# Nanobody edits against a Cytophagales nuclear transport factor 2 family protein

The target was a nuclear transport factor 2 family protein from Cytophagales.

Target sequence: MKLLLLVATTTLLSLLARPARAQNPTPEQLVQQQVDGWNAHDAAAFAAPYADTTALYIYPNQVLKRFKTHDDLQAYYASLFKANPRLHCEVANKMVLKNTVILHEKITGLANRPDSQSLVIYRVEQGKIVSVRFVLD

Starting nanobody (both chains numbered sequentially): QVQLVESGGGLVQAGGSLRLSCAASGSIEFIYYMGWYRQAPGKERELVAAITRFSRSRYYADSVKGRFTISRDNAKNTVYLQMNSLKPEDTAVYYCAADDLQEFSDYWGQGTQVTVSS

Predicted starting complex, target first:
């Protein structure tokens, strides 16, 4: 009885611990992954939720940067993190509507610049972030 | 390729006023922050004041709050620093600076000397 229950409990816990069928992360989870990567100064973790081609804009549609490859995006943010060892993003508020995530971001630790804040609009398509729009203060 | 040209520095007695100007030219469409830094002999360069592209936010160092005012004329691509109630401690070379949102480097002017005598 006790040994059978321990085996059944262990087997049941193992089944519960097994990953479910592959699920696409939600848009909110994808955006949180890159915030966590930013705060860890980990360019690979930051870049992971981004599409192979991603564009950054100053709201509404002024193109700031178009990345031709995922490696270009990762290298761009690797350079940012290296130049700014105290870089930190605080998420003051978040809104989610389907494939759109909007963060109120407060950025600290930029070298030779005051702290800043913006609203940042993320678009998710096919399980990846495809564009970012900065509403600058 | 952004060029910043400062003007308005000089010699002034304590309690006096100066107005610095910084005109920006070139590829300025990605310049967001413009501001003023200063460096006194033997000291590190410090941020004095900064202003955002649409003049919605201004920053001032604690040492200059209430005495200095930053403003921006986007039609002329020029940033101004009105310096009132000047003190000998304000003596420094003042540099105009602008950021480039596409790159992680700043643009700097050549600097203008401000000297405040007792």
């Amino acid at each position: 009885m006790k040994l059978l229950l321990l085996v059944a409990t262990t087997t049941l816990l193992s089944l519960l611990a097994r990953p479910a069928r592959a699920q696409n992360p939600t848009p909110e989870q994808l955006v949180q992954q890159q915030v966590d990567g930013w705060n860890a100064h980990d360019a690979a973790a930051f870049a992971a939720p981004y599409a192979d081609t991603t564009a950054l804009y100053i709201y509404p549609n002024q193109v700031l940067k178009r990345f031709k490859t995922h490696d270009d995006l990762q290298a761009y943010y690797a350079s940012l993190f290296k130049a700014n060892p105290r870089l930190h993003c605080e998420v003051a508020n978040k809104m989610v509507l389907k494939n759109t995530v909007i963060l109120h971001e407060k950025i600290t630790g930029l070298a030779n610049r005051p702290d800043s804040q913006s609203l940042v609009i993320y678009r998710v398509e096919q399980g990846k972030i495809v564009s970012v729009r900065f509403v600058l203060d | 390729q952004v060029q910043l040209v400062e003007s308005g520095g000089g010699l002034v007695q304590a309690g006096g006023s100066l107005r610095l100007s910084c005109a920006a030219s070139g590829s300025i469409e990605f310049i967001y922050y413009m501001g003023w830094y200063r460096q006194a002999p033997g000291k590190e360069r410090e941020l004095v004041a900064a202003i955002t592209r649409f003049s919605r936010s201004r920053y001032y160092a604690d040492s200059v709050k209430g005495r200095f005012t930053i403003s921006r004329d986007n039609a002329k691509n020029t940033v101004y620093l009105q310096m009132n109630s000047l003190k000998p401690e304000d003596t420094a070379v003042y540099y105009c600076a602008a950021d480039d949102l596409q790159e992680f480097s700043d643009y700097w002017g050549q600097g203008t000397q401000v000297t405040v005598s007792s």

All structures and outcomes here were computed by structure prediction, and none was measured in an experiment.

## CDR2 and CDR3 against target R113, P114 and D137

Round 1, Y59D+D106G, came out level with the starting design in the prediction. In CDR2, Y59 had rested against target P114, which the smaller aspartate only grazed. In CDR3, glycine gave up the salt bridge from D106 to target R113. Binder D99 also paired with that arginine and may have cushioned the loss. Neither edit was kept.

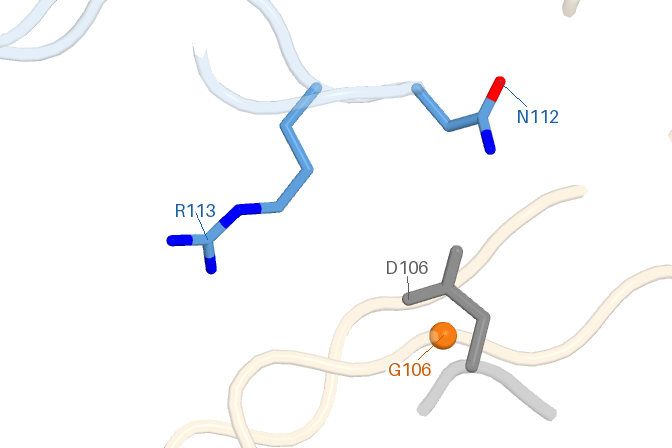
D106G near target N112 and R113, with the old side chain gray, the new one orange and target residues blue. The close-ups each come from a single predicted structure, whose polar contacts are dashed; the text goes by what most predictions agree on, which may be fewer bonds.

In round 2, S57R+F104V made no clear difference to the prediction and was set aside. Arginine turned the CDR2 serine's hydrogen bond to target D137 into a salt bridge, while binder R56 stopped packing there. In CDR3, valine still reached target Y76 and L80, as phenylalanine had. Gains and losses may have cancelled.

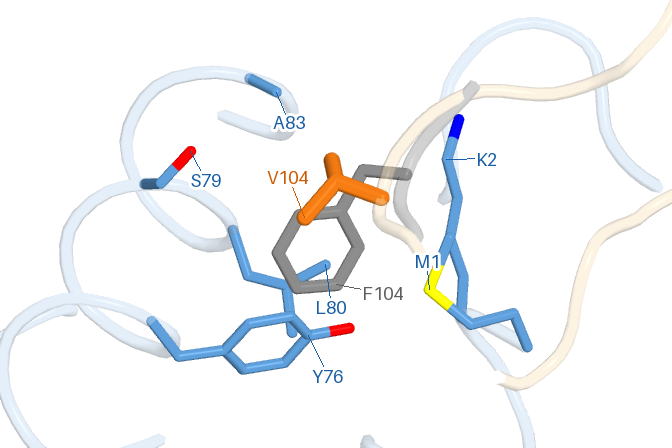
F104V with target Y76, S79, L80 and A83.

Round 3, S55G+D99Y, came out far ahead in the prediction and became the best design so far. S55 had made no lasting target contact, whereas G55 and its neighbor F54 formed backbone hydrogen bonds with target D137, perhaps because glycine let CDR2 bend more freely. In CDR3, Y99 lost the aspartate's salt bridge but still lay against target R113, whose flat, charged end suits an aromatic ring. This round did not separate the two edits.

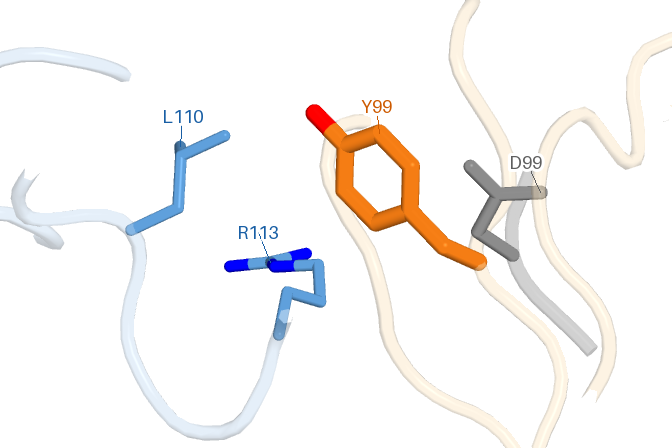
D99Y beside target L110 and R113.

## CDR3 against the target's helix, strands and R113 loop

F104V+S105Q, in round 4, fell far behind the best design so far and was dropped. Valine touched target Y76 but no longer L80, and neither serine nor glutamine at 105 held a target contact. Hydrogen bonds from binder G55 to target D137 and binder Q102 to target Y76 also disappeared. Poorer coverage of the helix is a plausible cause, since valine had retained L80 when tolerated in round 2, but S105Q may have contributed.

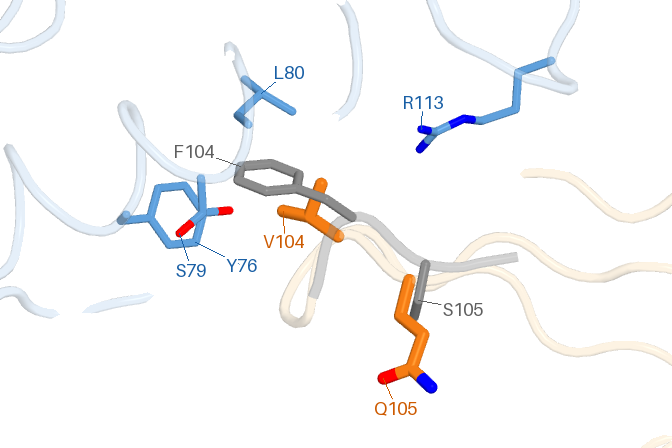
F104V+S105Q with target Y76, S79, L80 and R113.

Round 5 tested L101F, which finished about even in the prediction and was not kept. The ring preserved leucine's contacts with target L64 and L136 and added target F134. Hydrogen bonds from binder G55 and R56 to the end of the target chain were lost, possibly offsetting the extra hydrophobic packing.

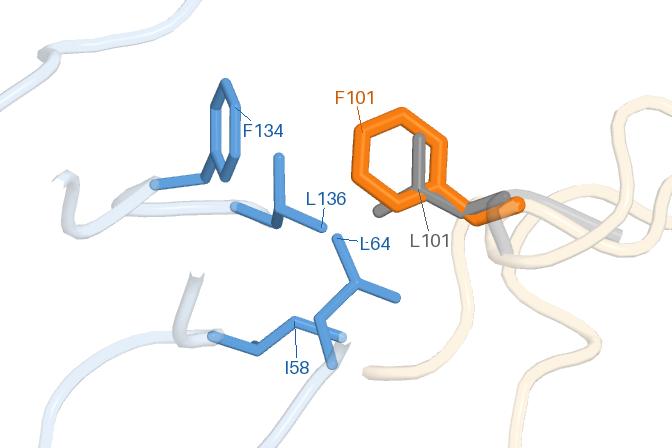
L101F among target I58, L64, F134 and L136.

With D106Y in round 6, the design came out far behind in the prediction. Tyrosine leaned on target R113 and hydrogen-bonded to the backbone of target N112, but the salt bridge was gone, as were contacts from binder F30 to target I58 and binder R56 to target L136. With D99 already replaced, the charge at 106 had probably become hard to spare. D106 stayed.

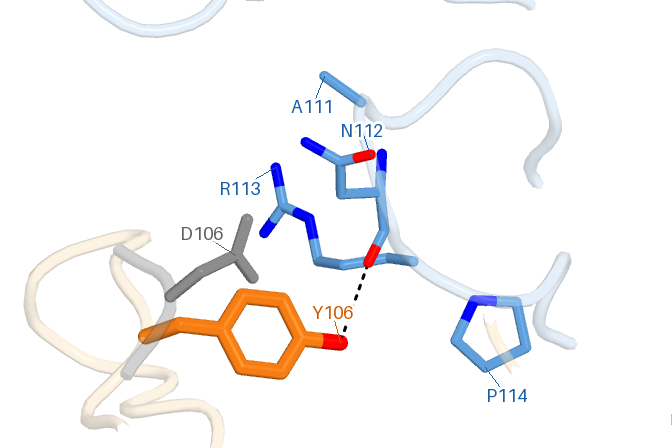
D106Y beside target A111, N112, R113 and P114.

Round 7, Y99E, landed far behind the best design so far. Glutamate kept the packing against target R113 and added a salt bridge, yet contacts from binder T52, F54 and G55 to target D137 were lost. This suggested that tyrosine helped seat the whole binder in a way that an additional charge pair could not. Y99 was retained.

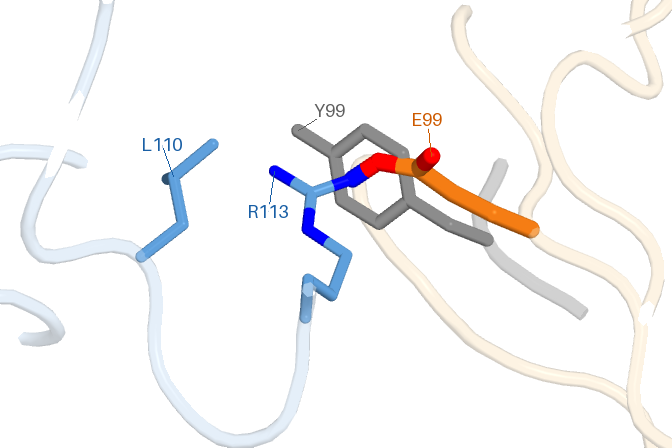
Y99E beside target L110 and R113.

## CDR1 along the target strand from Q62 to L64

In round 8, E29V came out ahead in the prediction and was carried forward. Glutamate had only brushed target Q62, while valine packed against it. Nearby, binder Y32 gained contacts with target S116 and Q117, although binder F30 lost target I58 and V63, and binder Y33 lost target S116. A compact, uncharged side chain may settle against this strand more easily than a carboxylate that prefers water.

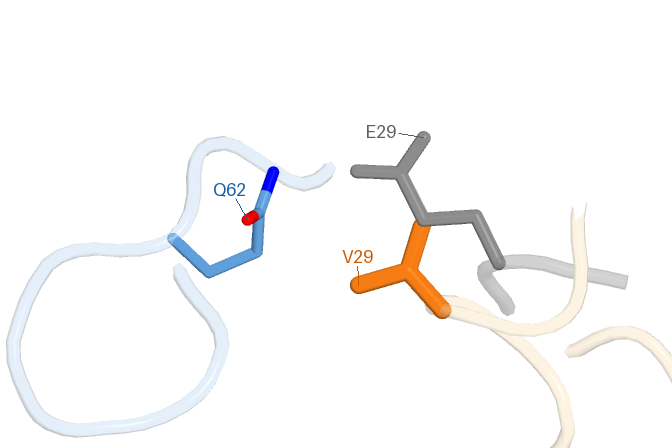
E29V next to target Q62.

F30Y, in round 9, left the prediction essentially unchanged and was not adopted. Tyrosine kept phenylalanine's packing against target L64 and added a hydrogen bond to the backbone of target V63. Such a bond may merely replace one made with water.

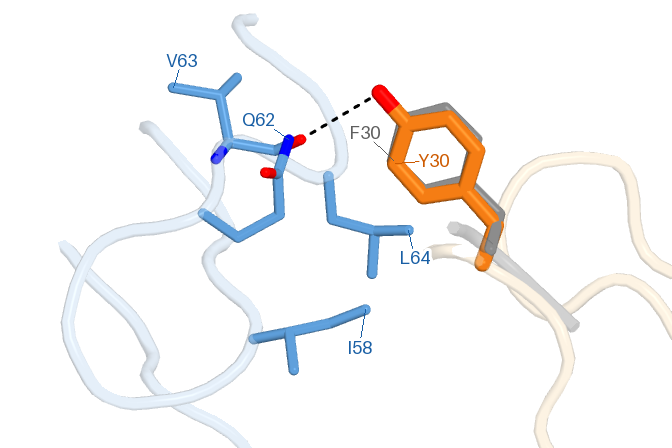
F30Y with target I58, Q62, V63 and L64.

## Polar contacts and the helix face

Round 10, S57H+D106A, came out far behind in the prediction and was discarded. S57 had hydrogen-bonded to target D137, and D106 had paired with target R113. The edited binder could not be placed reliably, so its new contacts were unknown. Alanine cannot form a salt bridge and histidine is much bulkier than serine, so either edit could have been responsible.

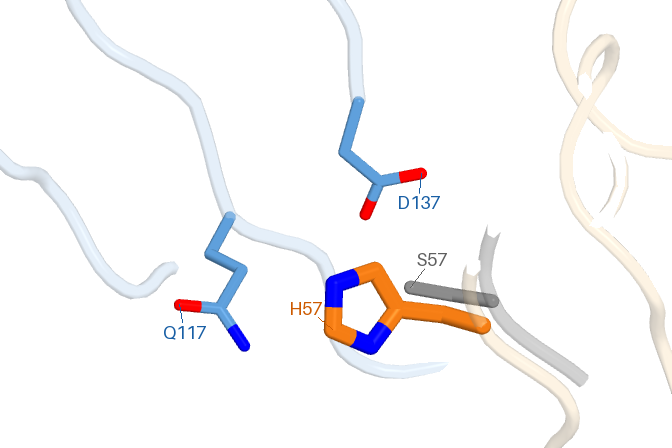
S57H near target Q117 and D137.

In round 11, F104Y put the design far behind the best design so far. Tyrosine lay against target Y76 and L80 just as phenylalanine had, so the contacts did not explain the result. One possibility is that a hydroxyl was costly to bury on this hydrophobic helix face. F104 remained.

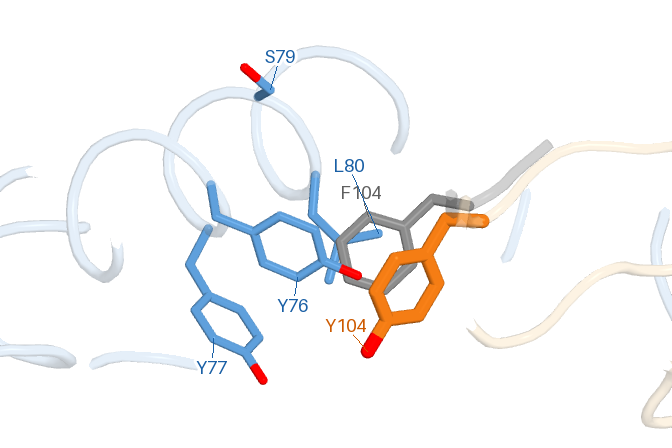
F104Y against target Y76, Y77, S79 and L80.

## CDR1 near target S116 and Q117

Round 12, Y32A, came out ahead in the prediction and became the best design so far. Tyrosine had packed against target S116 and L136 and hydrogen-bonded to the backbone of target Q117. Alanine made no persistent contact, and the only gain was binder A50 meeting target P114. The contacts did not readily explain the outcome, although removing a bulky ring may have let neighboring surfaces fit more comfortably.

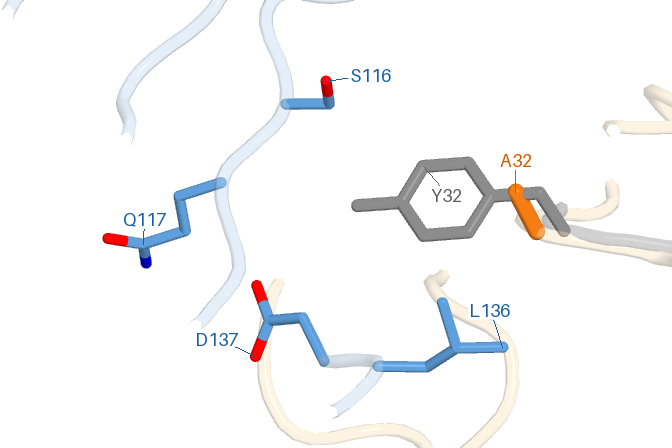
Y32A with target S116, Q117, L136 and D137.

## Binder position 106 and target R113

D106G on its own, in round 13, finished far behind in the prediction and was not kept. Glycine lost the salt bridge to target R113 and offered nothing in its place, with no other contact changes. The same edit had been tolerated alongside Y59D in round 1, when binder D99 was present. Together, these results suggested that the arginine needed an acidic partner.

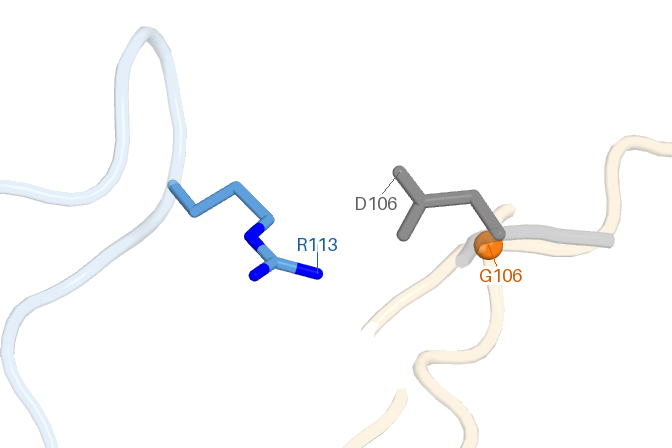
D106G next to target R113.

Round 14 tested D106W, which also came out far behind. Tryptophan packed against target R113 without pairing with its charge, and binder R45 lost its backbone hydrogen bond to target N112. New contacts from binder F30 to target I58 and binder Y33 to target S116 apparently did not compensate. The aspartate was retained.

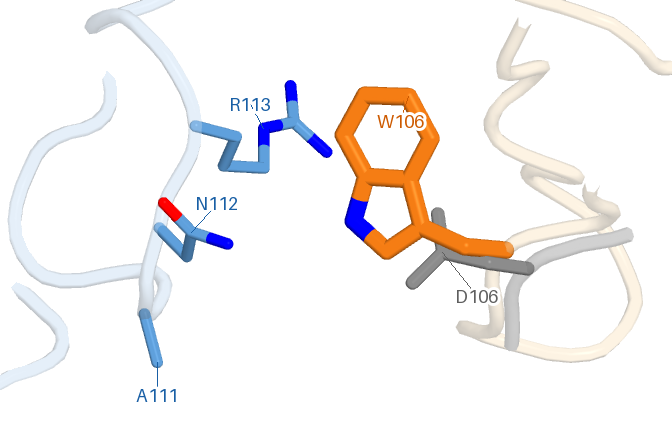
D106W beside target A111, N112 and R113.

## CDR2 and CDR3 around target P114, L136 and D137

In round 15, F54W was level with the best design so far and was left out. Both rings packed against target L136 and D137, and the backbone hydrogen bond with D137 persisted. The larger ring found no new partner, consistent with either aromatic residue serving at this CDR2 position.

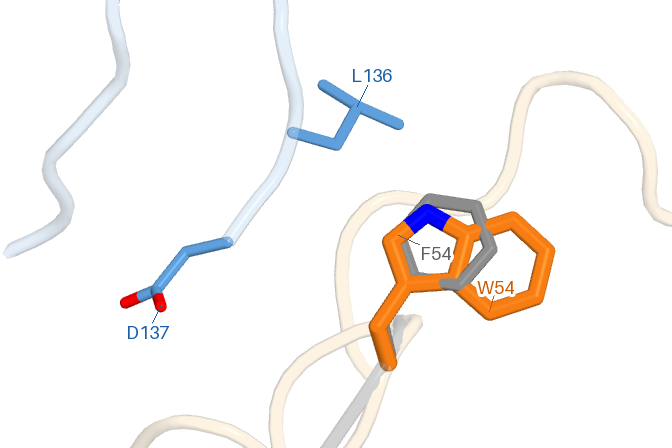
F54W against target L136 and D137.

Round 16, Y59S+L101Y, came out behind in the prediction and was dropped. Serine scarcely reached target P114, where Y59 had packed. Y101 lay against target L64 and F134 but lost leucine's contact with target L136 and its backbone hydrogen bond to target Y76. In the framework, R45 lost its bond to target N112 and L47 its contact with target R113. A looser hold on that loop or the shift at 101 could account for the result.

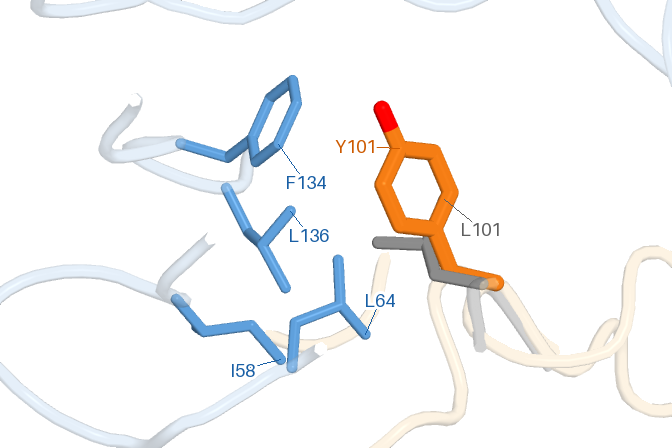
L101Y among target I58, L64, F134 and L136.

F54R+Y99F, in round 17, fell far behind in the prediction and was not kept. Arginine preserved the contacts of F54 with target D137 but not its packing against hydrophobic target L136. F99 still lay against target R113, though without tyrosine's hydroxyl. Binder R56 lost its bond to target L136, and binder Q102 and F104 lost target Y76, while new contacts formed with target Q62 and L110. Either edit could have caused this rearrangement.

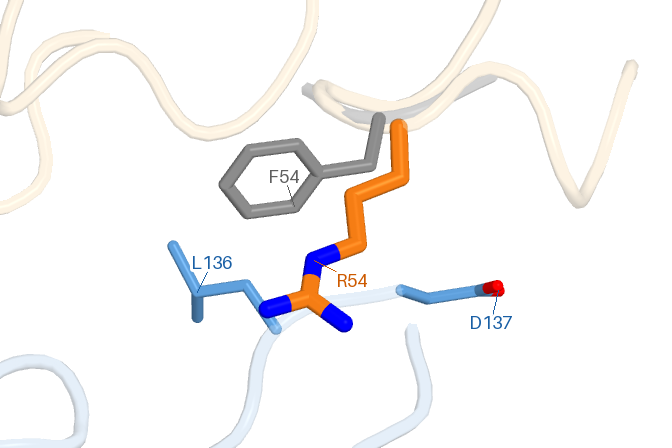
F54R beside target L136 and D137.

## The resulting interface

The best design overall carried E29V+Y32A+S55G+D99Y. It came out far ahead of the starting nanobody, and its interface was predicted with confidence.

Final sequence: QVQLVESGGGLVQAGGSLRLSCAASGSIVFIAYMGWYRQAPGKERELVAAITRFGRSRYYADSVKGRFTISRDNAKNTVYLQMNSLKPEDTAVYYCAAYDLQEFSDYWGQGTQVTVSS

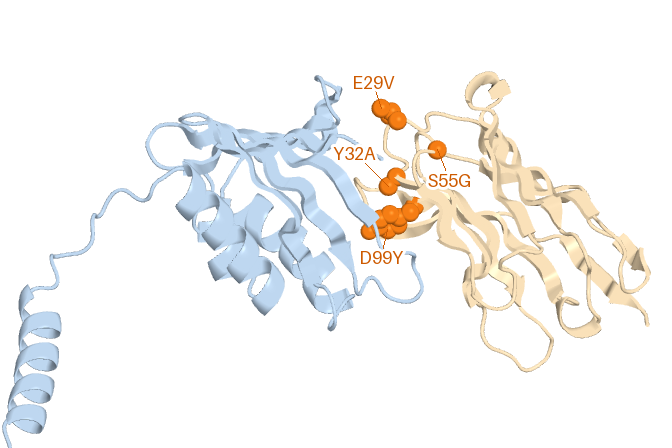
The whole final complex, with the target pale blue, the binder pale orange and side chains that differ from the start as orange spheres.

## What the predictions favor against this target

At target R113, the predictions favored an acid together with an aromatic ring, supplied by binder D106 and Y99. Binder Y33, Y37, R45, L47, A50 and Y59 held the same loop from N112 to P114. On the helix, target Y76 and L80 were best served by a nonpolar ring, binder F104, with L101 and Q102 adding backbone hydrogen bonds to Y76.

At target L136 and D137, the favored CDR2 had phenylalanine or tryptophan at 54 and hydrogen bonds from T52, R56 and S57. It also had glycine at 55, although that edit was never tested alone. In CDR1, small nonpolar side chains were preferred: valine at 29, against target Q62, and alanine at 32.

The predictions argued against removing the acid at 106 once Y99 was in place, putting glutamate at 99, or adding a hydroxyl at 104. Shrinking 104 and placing arginine at 54 were also suspect, but were tested only alongside other edits. Extra contacts from F30Y and L101F brought no predicted benefit.